The target is subunit C of formylmethanofuran dehydrogenase from Gemmatimonadota. The site consists of a helical stretch and the strands and loops beside it, and the binder is a helical minibinder of 70 residues. All structures and effects on binding described here are inferred by computation, not observed in experiments.

Target sequence: MVGGEIVIRGNAGEDAGAGMRRGLVVVTGNAGRGTGRGMIAGTAVVFGQTGPDAGRWTKRGSIVACGPVARPATFRYACTYRPPHVRLLLLYLRERRGLDVADRWITGRYDRYSGDLAELGKGEMLQWAGE

Starting binder sequence: FDEELIDEFKKLLESARESGFSGDPSMLESFFDNFETLAALFKDSPDEKLRKFVEKAFDEFEKEFEEFLR

In the starting model, Leu5, Phe9 and Leu12 of binder helix 1 cover target Pro84, His85, Leu88 and Leu91. On binder helix 2, Leu38, Leu41 and Phe42 extend this packing to target Leu89 and Tyr92, while Glu29, Ser30, Asp33 and Asn34 meet a polar patch that includes target Arg60, Ser62, Arg112, Lys122 and Glu124. Each mutant is built on and compared with the best design so far, called the incumbent.

Carrying Met27→Tyr + Phe42→Tyr + Leu50→Tyr, the binder is predicted to attach less firmly. In the incumbent, Met27 lies against target Cys79, Tyr81 and Arg112, Phe42 rests on target Tyr92, and Leu50, in helix 3, grazes target Arg96. The mutant cannot be placed reliably on the target, so the loss cannot be traced to any one tyrosine.

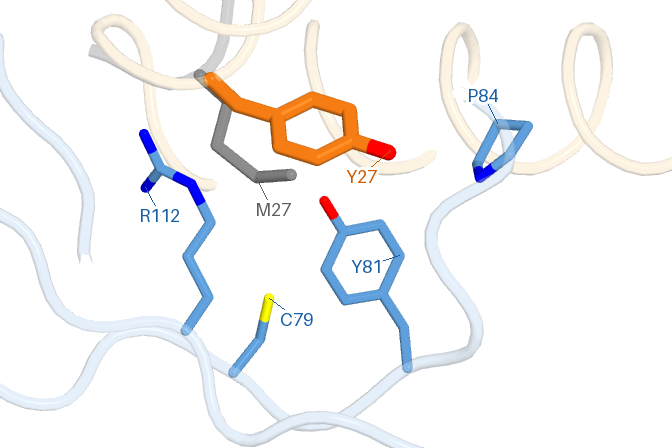
Binder Met27→Tyr, with the old side chain in gray, the new one in orange, and target Cys79, Tyr81, Pro84 and Arg112 in blue. Only one of the repeated predictions is pictured each time, with dashes for its possible hydrogen bonds; the text goes by what most predictions agree on, which may be fewer bonds.

With Phe1→Ser + Asp2→Gly + Met27→Leu, the binder likely ranks alongside the incumbent, which is retained. Ser1 trades packing on target Glu95 for a backbone hydrogen bond, Gly2 gives up a salt bridge to target Arg96, and Leu27 still meets target Tyr81 and Arg112 but not Cys79. The lost contacts appear either minor or compensated.

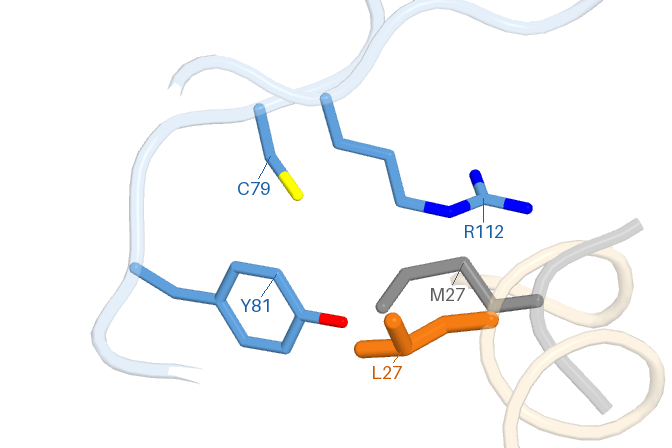
Binder Met27→Leu beside target Cys79, Tyr81 and Arg112.

The binder bearing Phe1→Ile is expected to engage the target about as tightly as the incumbent does. Both side chains lean on target Glu95 from the binder's N-terminus, suggesting that an aromatic ring offers nothing special there. The substitution is not kept.

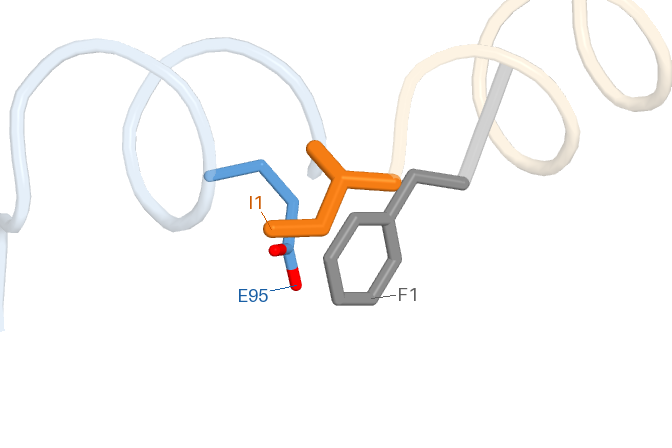
Binder Phe1→Ile beside target Glu95.

The Leu12→Phe + Asn34→Tyr + Leu50→Tyr mutant is predicted to bind far less strongly. In the incumbent, Leu12 covers target Pro84 and His85, and Asn34 hydrogen-bonds to target Ser62, His85 and Glu124. A bulky phenol is unlikely to reproduce the bonds of a compact amide, but the mutant yields no dependable pose and the other substitutions may contribute.

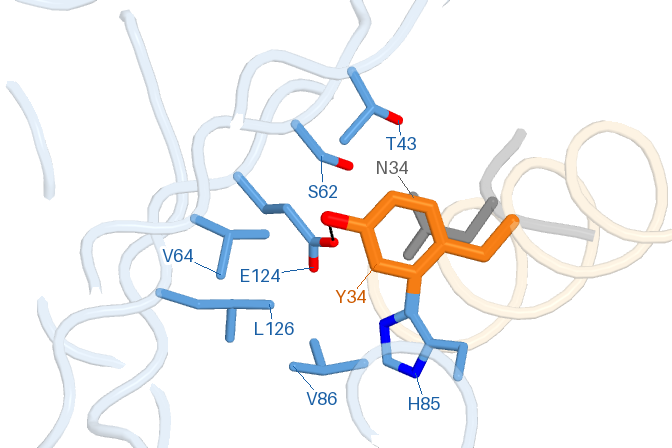
Binder Asn34→Tyr among target residues including Thr43, Ser62, His85 and Glu124.

With Leu5→Asp + Ser30→Trp, computed binding comes out far weaker than for the incumbent. Leu5 normally contacts target Leu88 and Leu91, and Ser30 hydrogen-bonds to target Arg112 while touching Glu124. The mutant's placement is uncertain, but a short carboxylate beside leucines and a large indole in a close polar contact are both plausible liabilities.

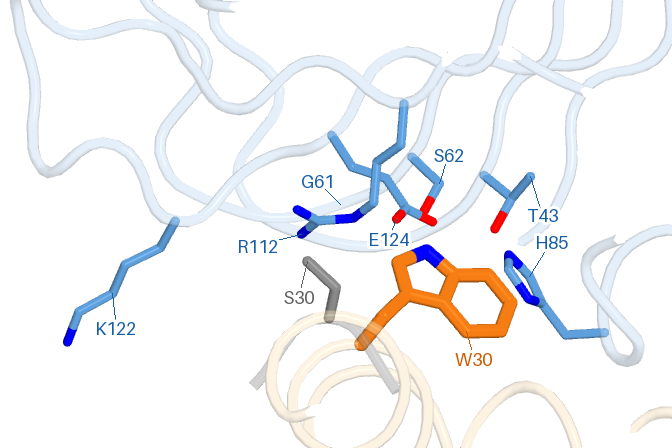
Binder Ser30→Trp, laid onto the earlier design's pose, near target Ser62, Arg112, Lys122 and Glu124.

If the binder is given Phe9→Gln + Ser30→Gln + Leu50→Gln, it is expected to bind much worse. No trustworthy complex emerges. Glutamine replaces the ring that rests on target Leu88, lengthens the side chain facing target Arg112, and removes a hydrophobic residue from helix 3, and any of these changes could be costly.

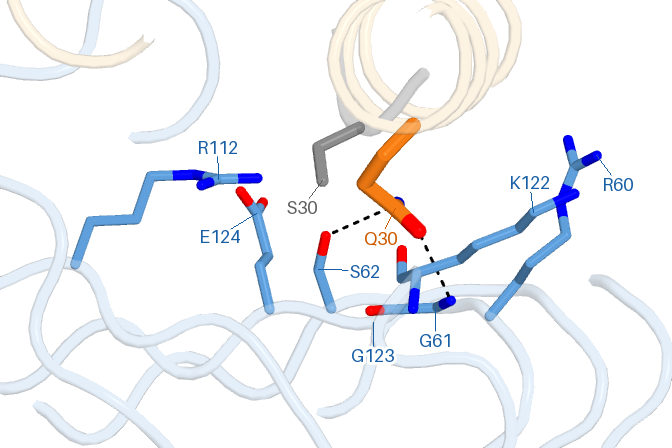
Binder Ser30→Gln near target Arg60, Ser62, Arg112, Lys122 and Glu124.

Carrying Glu8→Asp + Thr37→Leu, the binder is predicted to attach more firmly, and it becomes the incumbent. Asp8 preserves the salt bridge to target Arg87 and the packing on Arg87 and Leu88. In helix 2, Leu37 settles against target Thr43, which threonine only brushed. The added nonpolar contact may explain the gain, although neither substitution is tested alone. Binder Asp2 loses its bridge to target Arg96, and binder Ser26 its hydrogen bonds to target Arg112 and Ser114, so these seem dispensable.

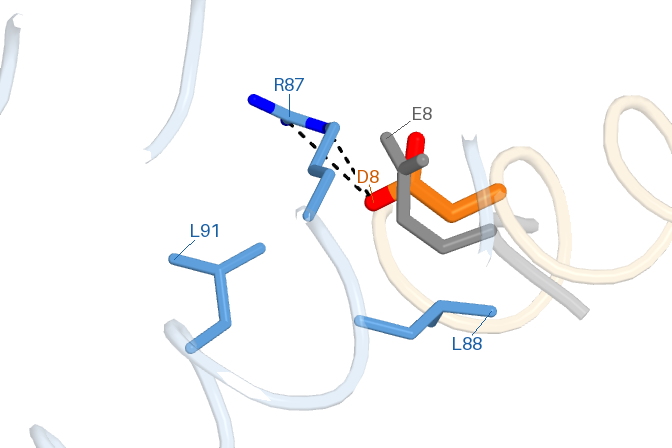
Binder Glu8→Asp beside target Arg87, Leu88 and Leu91.

With Leu41→Tyr, the binder likely ranks below the incumbent. Leu41 now touches target Glu5 and Tyr92, whereas tyrosine keeps only Tyr92. The binder shifts, and although its Asp24 gains a salt bridge to target Arg112, its Asp8 and Phe9 leave target Leu88 and its Leu12 leaves target His85. The larger ring may not fit without displacing helix 1.

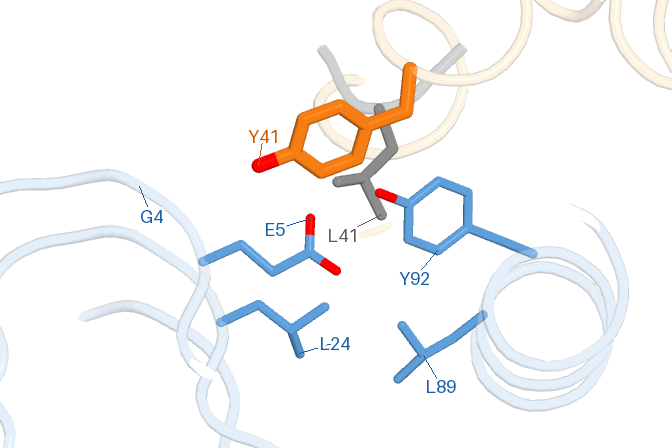
Binder Leu41→Tyr near target Glu5, Leu24, Leu89 and Tyr92.

The binder bearing Ser26→Arg is modelled as engaging the target about as tightly as the incumbent does, and is not kept. Serine scarcely reaches the target from helix 2, while arginine hydrogen-bonds to the backbone of target Leu120 and lies along Gly121 and Lys122. The cost of ordering a long cationic side chain near other positive charges may cancel these gains.

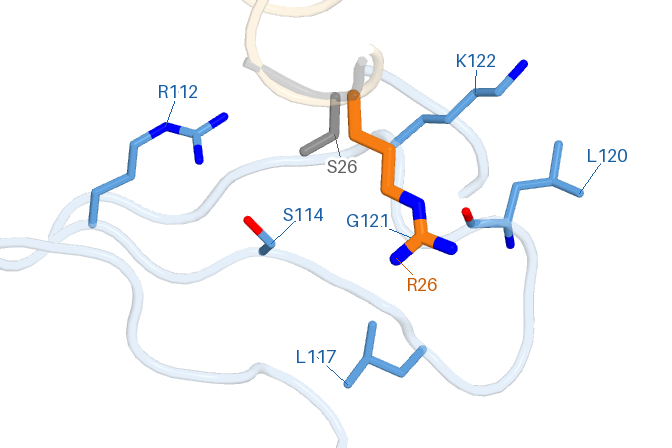
Binder Ser26→Arg near target Arg112, Leu120, Gly121 and Lys122.

The Phe42→Tyr + Phe65→Tyr mutant is predicted to bind more strongly, and both substitutions are carried forward. Tyr42 keeps the ring contact with target Tyr92, adds packing on Leu88 and hydrogen-bonds to the Leu88 backbone, though binder Leu41 loses touch with target Glu5. Position 65, in helix 3, has no persistent target contact with either side chain, making Tyr42 the likelier contributor.

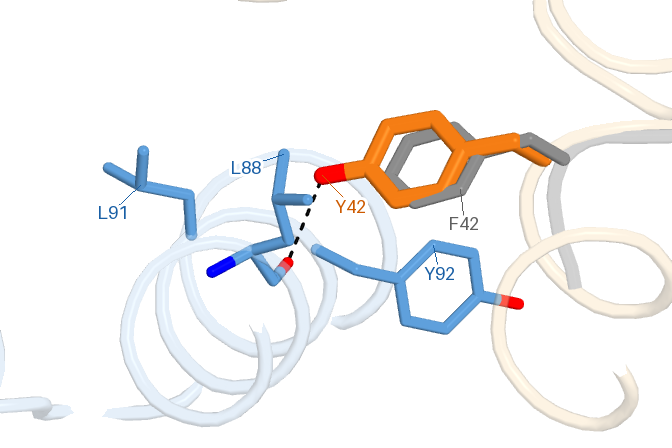
Binder Phe42→Tyr beside target Leu88, Leu91 and Tyr92.

With Leu12→Ile + Tyr42→Phe, computed binding comes out weaker than for the incumbent. Ile12 covers target Pro84 and His85 as leucine does, but Phe42 retains only target Tyr92, forfeiting the hydrogen bond and packing at Leu88. This supports a role for the hydroxyl, without excluding a penalty for a β-branched residue in helix 1.

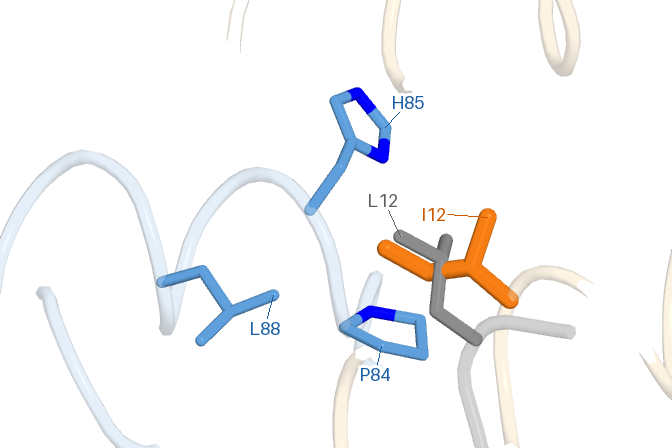
Binder Leu12→Ile beside target Pro84, His85 and Leu88.

If the binder is given Ser30→Asn, it is expected to bind much the same, and the incumbent stands. Asparagine maintains the hydrogen bond to target Arg112 and adds another to the backbone of target Lys122. A compact polar residue therefore seems acceptable here, although the extra bond brings no evident benefit.

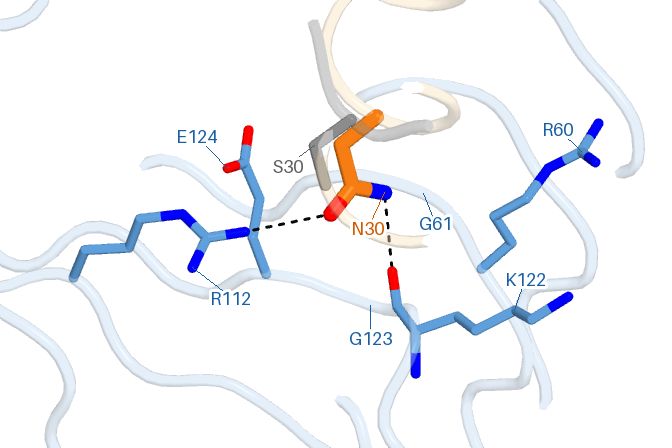
Binder Ser30→Asn near target Arg60, Arg112, Lys122 and Glu124.

Carrying Phe9→Met + Glu36→Tyr, the binder is predicted to attach far less firmly. Met9 loses target Leu88 and only skims Pro84, while Tyr36, in helix 2, loses the glutamate's contact with target Met1. The binder moves, gaining contacts around target Arg112 but losing the packing of Asp8 on target Arg87 and Leu88 and of Leu12 on target His85. The Phe9 ring may help seat helix 1, though its effect is not isolated.

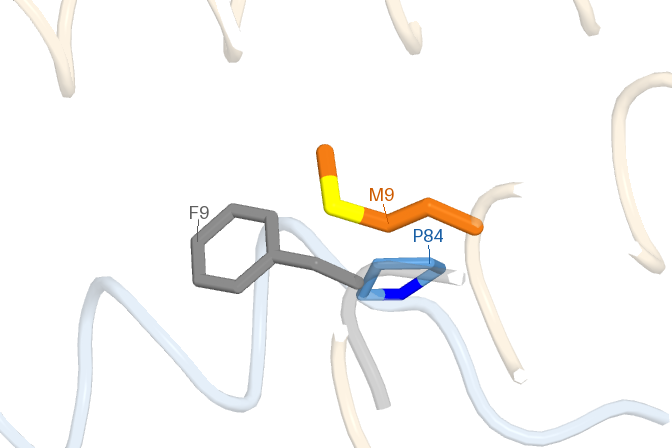
Binder Phe9→Met near target Pro84, with the old binder laid onto the new pose.

With Leu5→Lys, the binder likely ranks above the incumbent, and so replaces it. By this stage Leu5 makes only glancing contact with target Leu88 and Leu91. Lysine packs on both and forms a salt bridge with target Glu95, so its hydrocarbon stem and charged tip appear well matched to a hydrophobic patch with an acidic edge. Binder Asp8 and Leu12 cease packing on target Arg87 and Pro84, respectively.

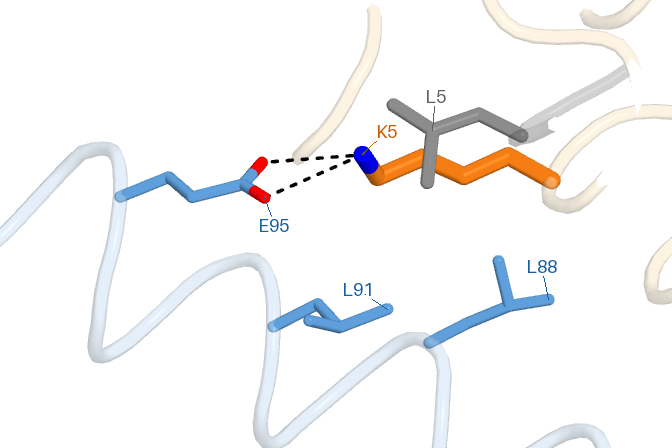
Binder Leu5→Lys beside target Leu88, Leu91 and Glu95.

The binder bearing Phe1→Gln + Lys11→Glu + Ala40→Asn is predicted to engage the target more tightly than the incumbent does, and all three substitutions are kept. In helix 1, Glu11 retains the contact with target Pro84 and adds a salt bridge to Arg87, while binder Leu12 regains Pro84. Position 1 has no stable contact before or after, and Asn40 gives up alanine's contact with target Met1. Charge reversal beside the arginine is the most plausible cause, but it is not tested separately.

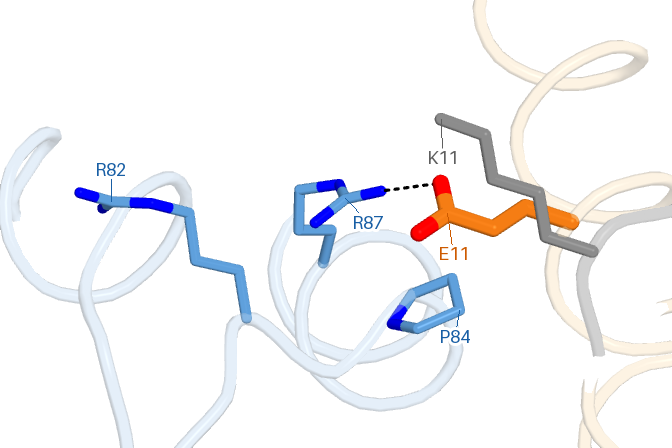
Binder Lys11→Glu beside target Arg82, Pro84 and Arg87.

The Lys5→Ile + Leu41→His mutant is expected to bind far less strongly. Ile5 cannot bridge to target Glu95, loses Leu91 and hardly reaches Leu88. His41 touches target Tyr92 and Arg96, where leucine met Glu5 and Tyr92. The pose changes, separating binder Tyr42 from target Tyr92 and breaking the backbone hydrogen bond from binder Asp44 to target Arg96. Either substitution, or both, may be responsible.

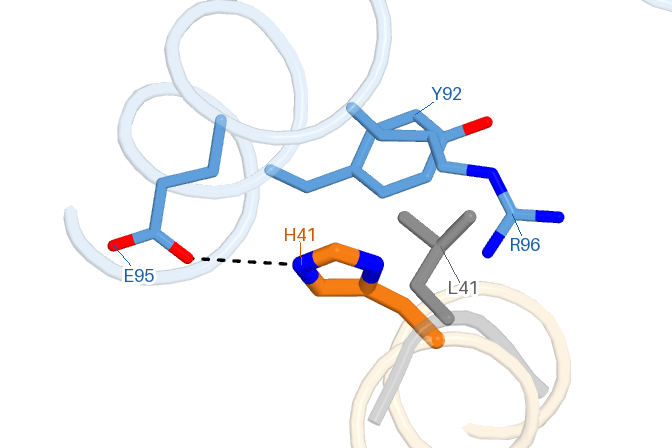
Binder Leu41→His near target Tyr92, Glu95 and Arg96, with the old binder laid onto the new pose.

With Lys5→Arg + Phe9→Ala, computed binding comes out far weaker than for the incumbent. Arg5 preserves the salt bridge to target Glu95 and the contact with Leu91 but no longer covers Leu88, which Ala9 also barely reaches. Uncovering this leucine is a reasonable explanation, and removing the ring may also loosen the binder's own packing.

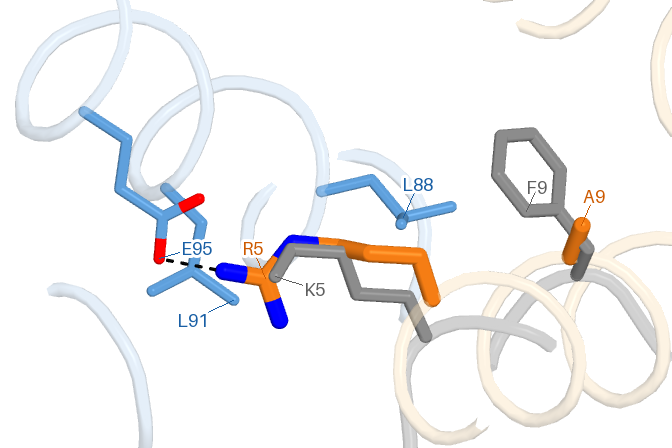
Binder Lys5→Arg + Phe9→Ala beside target Leu88, Leu91 and Glu95.

The best design overall carries Phe1→Gln + Leu5→Lys + Glu8→Asp + Lys11→Glu + Thr37→Leu + Ala40→Asn + Phe42→Tyr + Phe65→Tyr. It is predicted to bind far better than the starting design, and its interface is modelled with confidence.

Final binder sequence: QDEEKIDDFKELLESARESGFSGDPSMLESFFDNFELLANLYKDSPDEKLRKFVEKAFDEFEKEYEEFLR

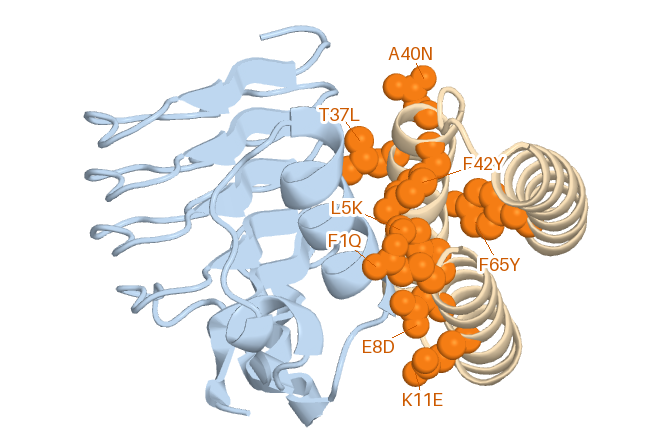
The final complex, with the target in pale blue, the binder in pale orange and the side chains that differ from the start as orange spheres.

The predictions favor a binder that covers the target's hydrophobic surface around Leu88 and matches the charges at its rim. Binder Phe9, Leu12, Leu38 and Leu41 supply the nonpolar cover, together with a tyrosine at position 42 that can both pack and bond to the target backbone. At the rim, lysine is favored at position 5, facing target Glu95, and acidic residues at positions 8 and 11, facing target Arg87. Binder Leu37 accompanies a predicted gain but is not among the final steady contacts.

Against the polar patch, the favored designs retain binder Asn34 for its hydrogen bonds, a small polar residue (serine or asparagine) at position 30, and binder Glu29 and Asp33 opposite target Lys122 and Arg60. Binder positions 1, 2 and 26 appear tolerant of change. The predictions argue against tyrosine at position 41 and, on the evidence of combined substitutions only, against replacing Phe9, histidine at 41, aspartate or isoleucine at 5, glutamine or tryptophan at 30, and tyrosine at 34. New contacts elsewhere do not appear to make up for unseating helix 1 from the target.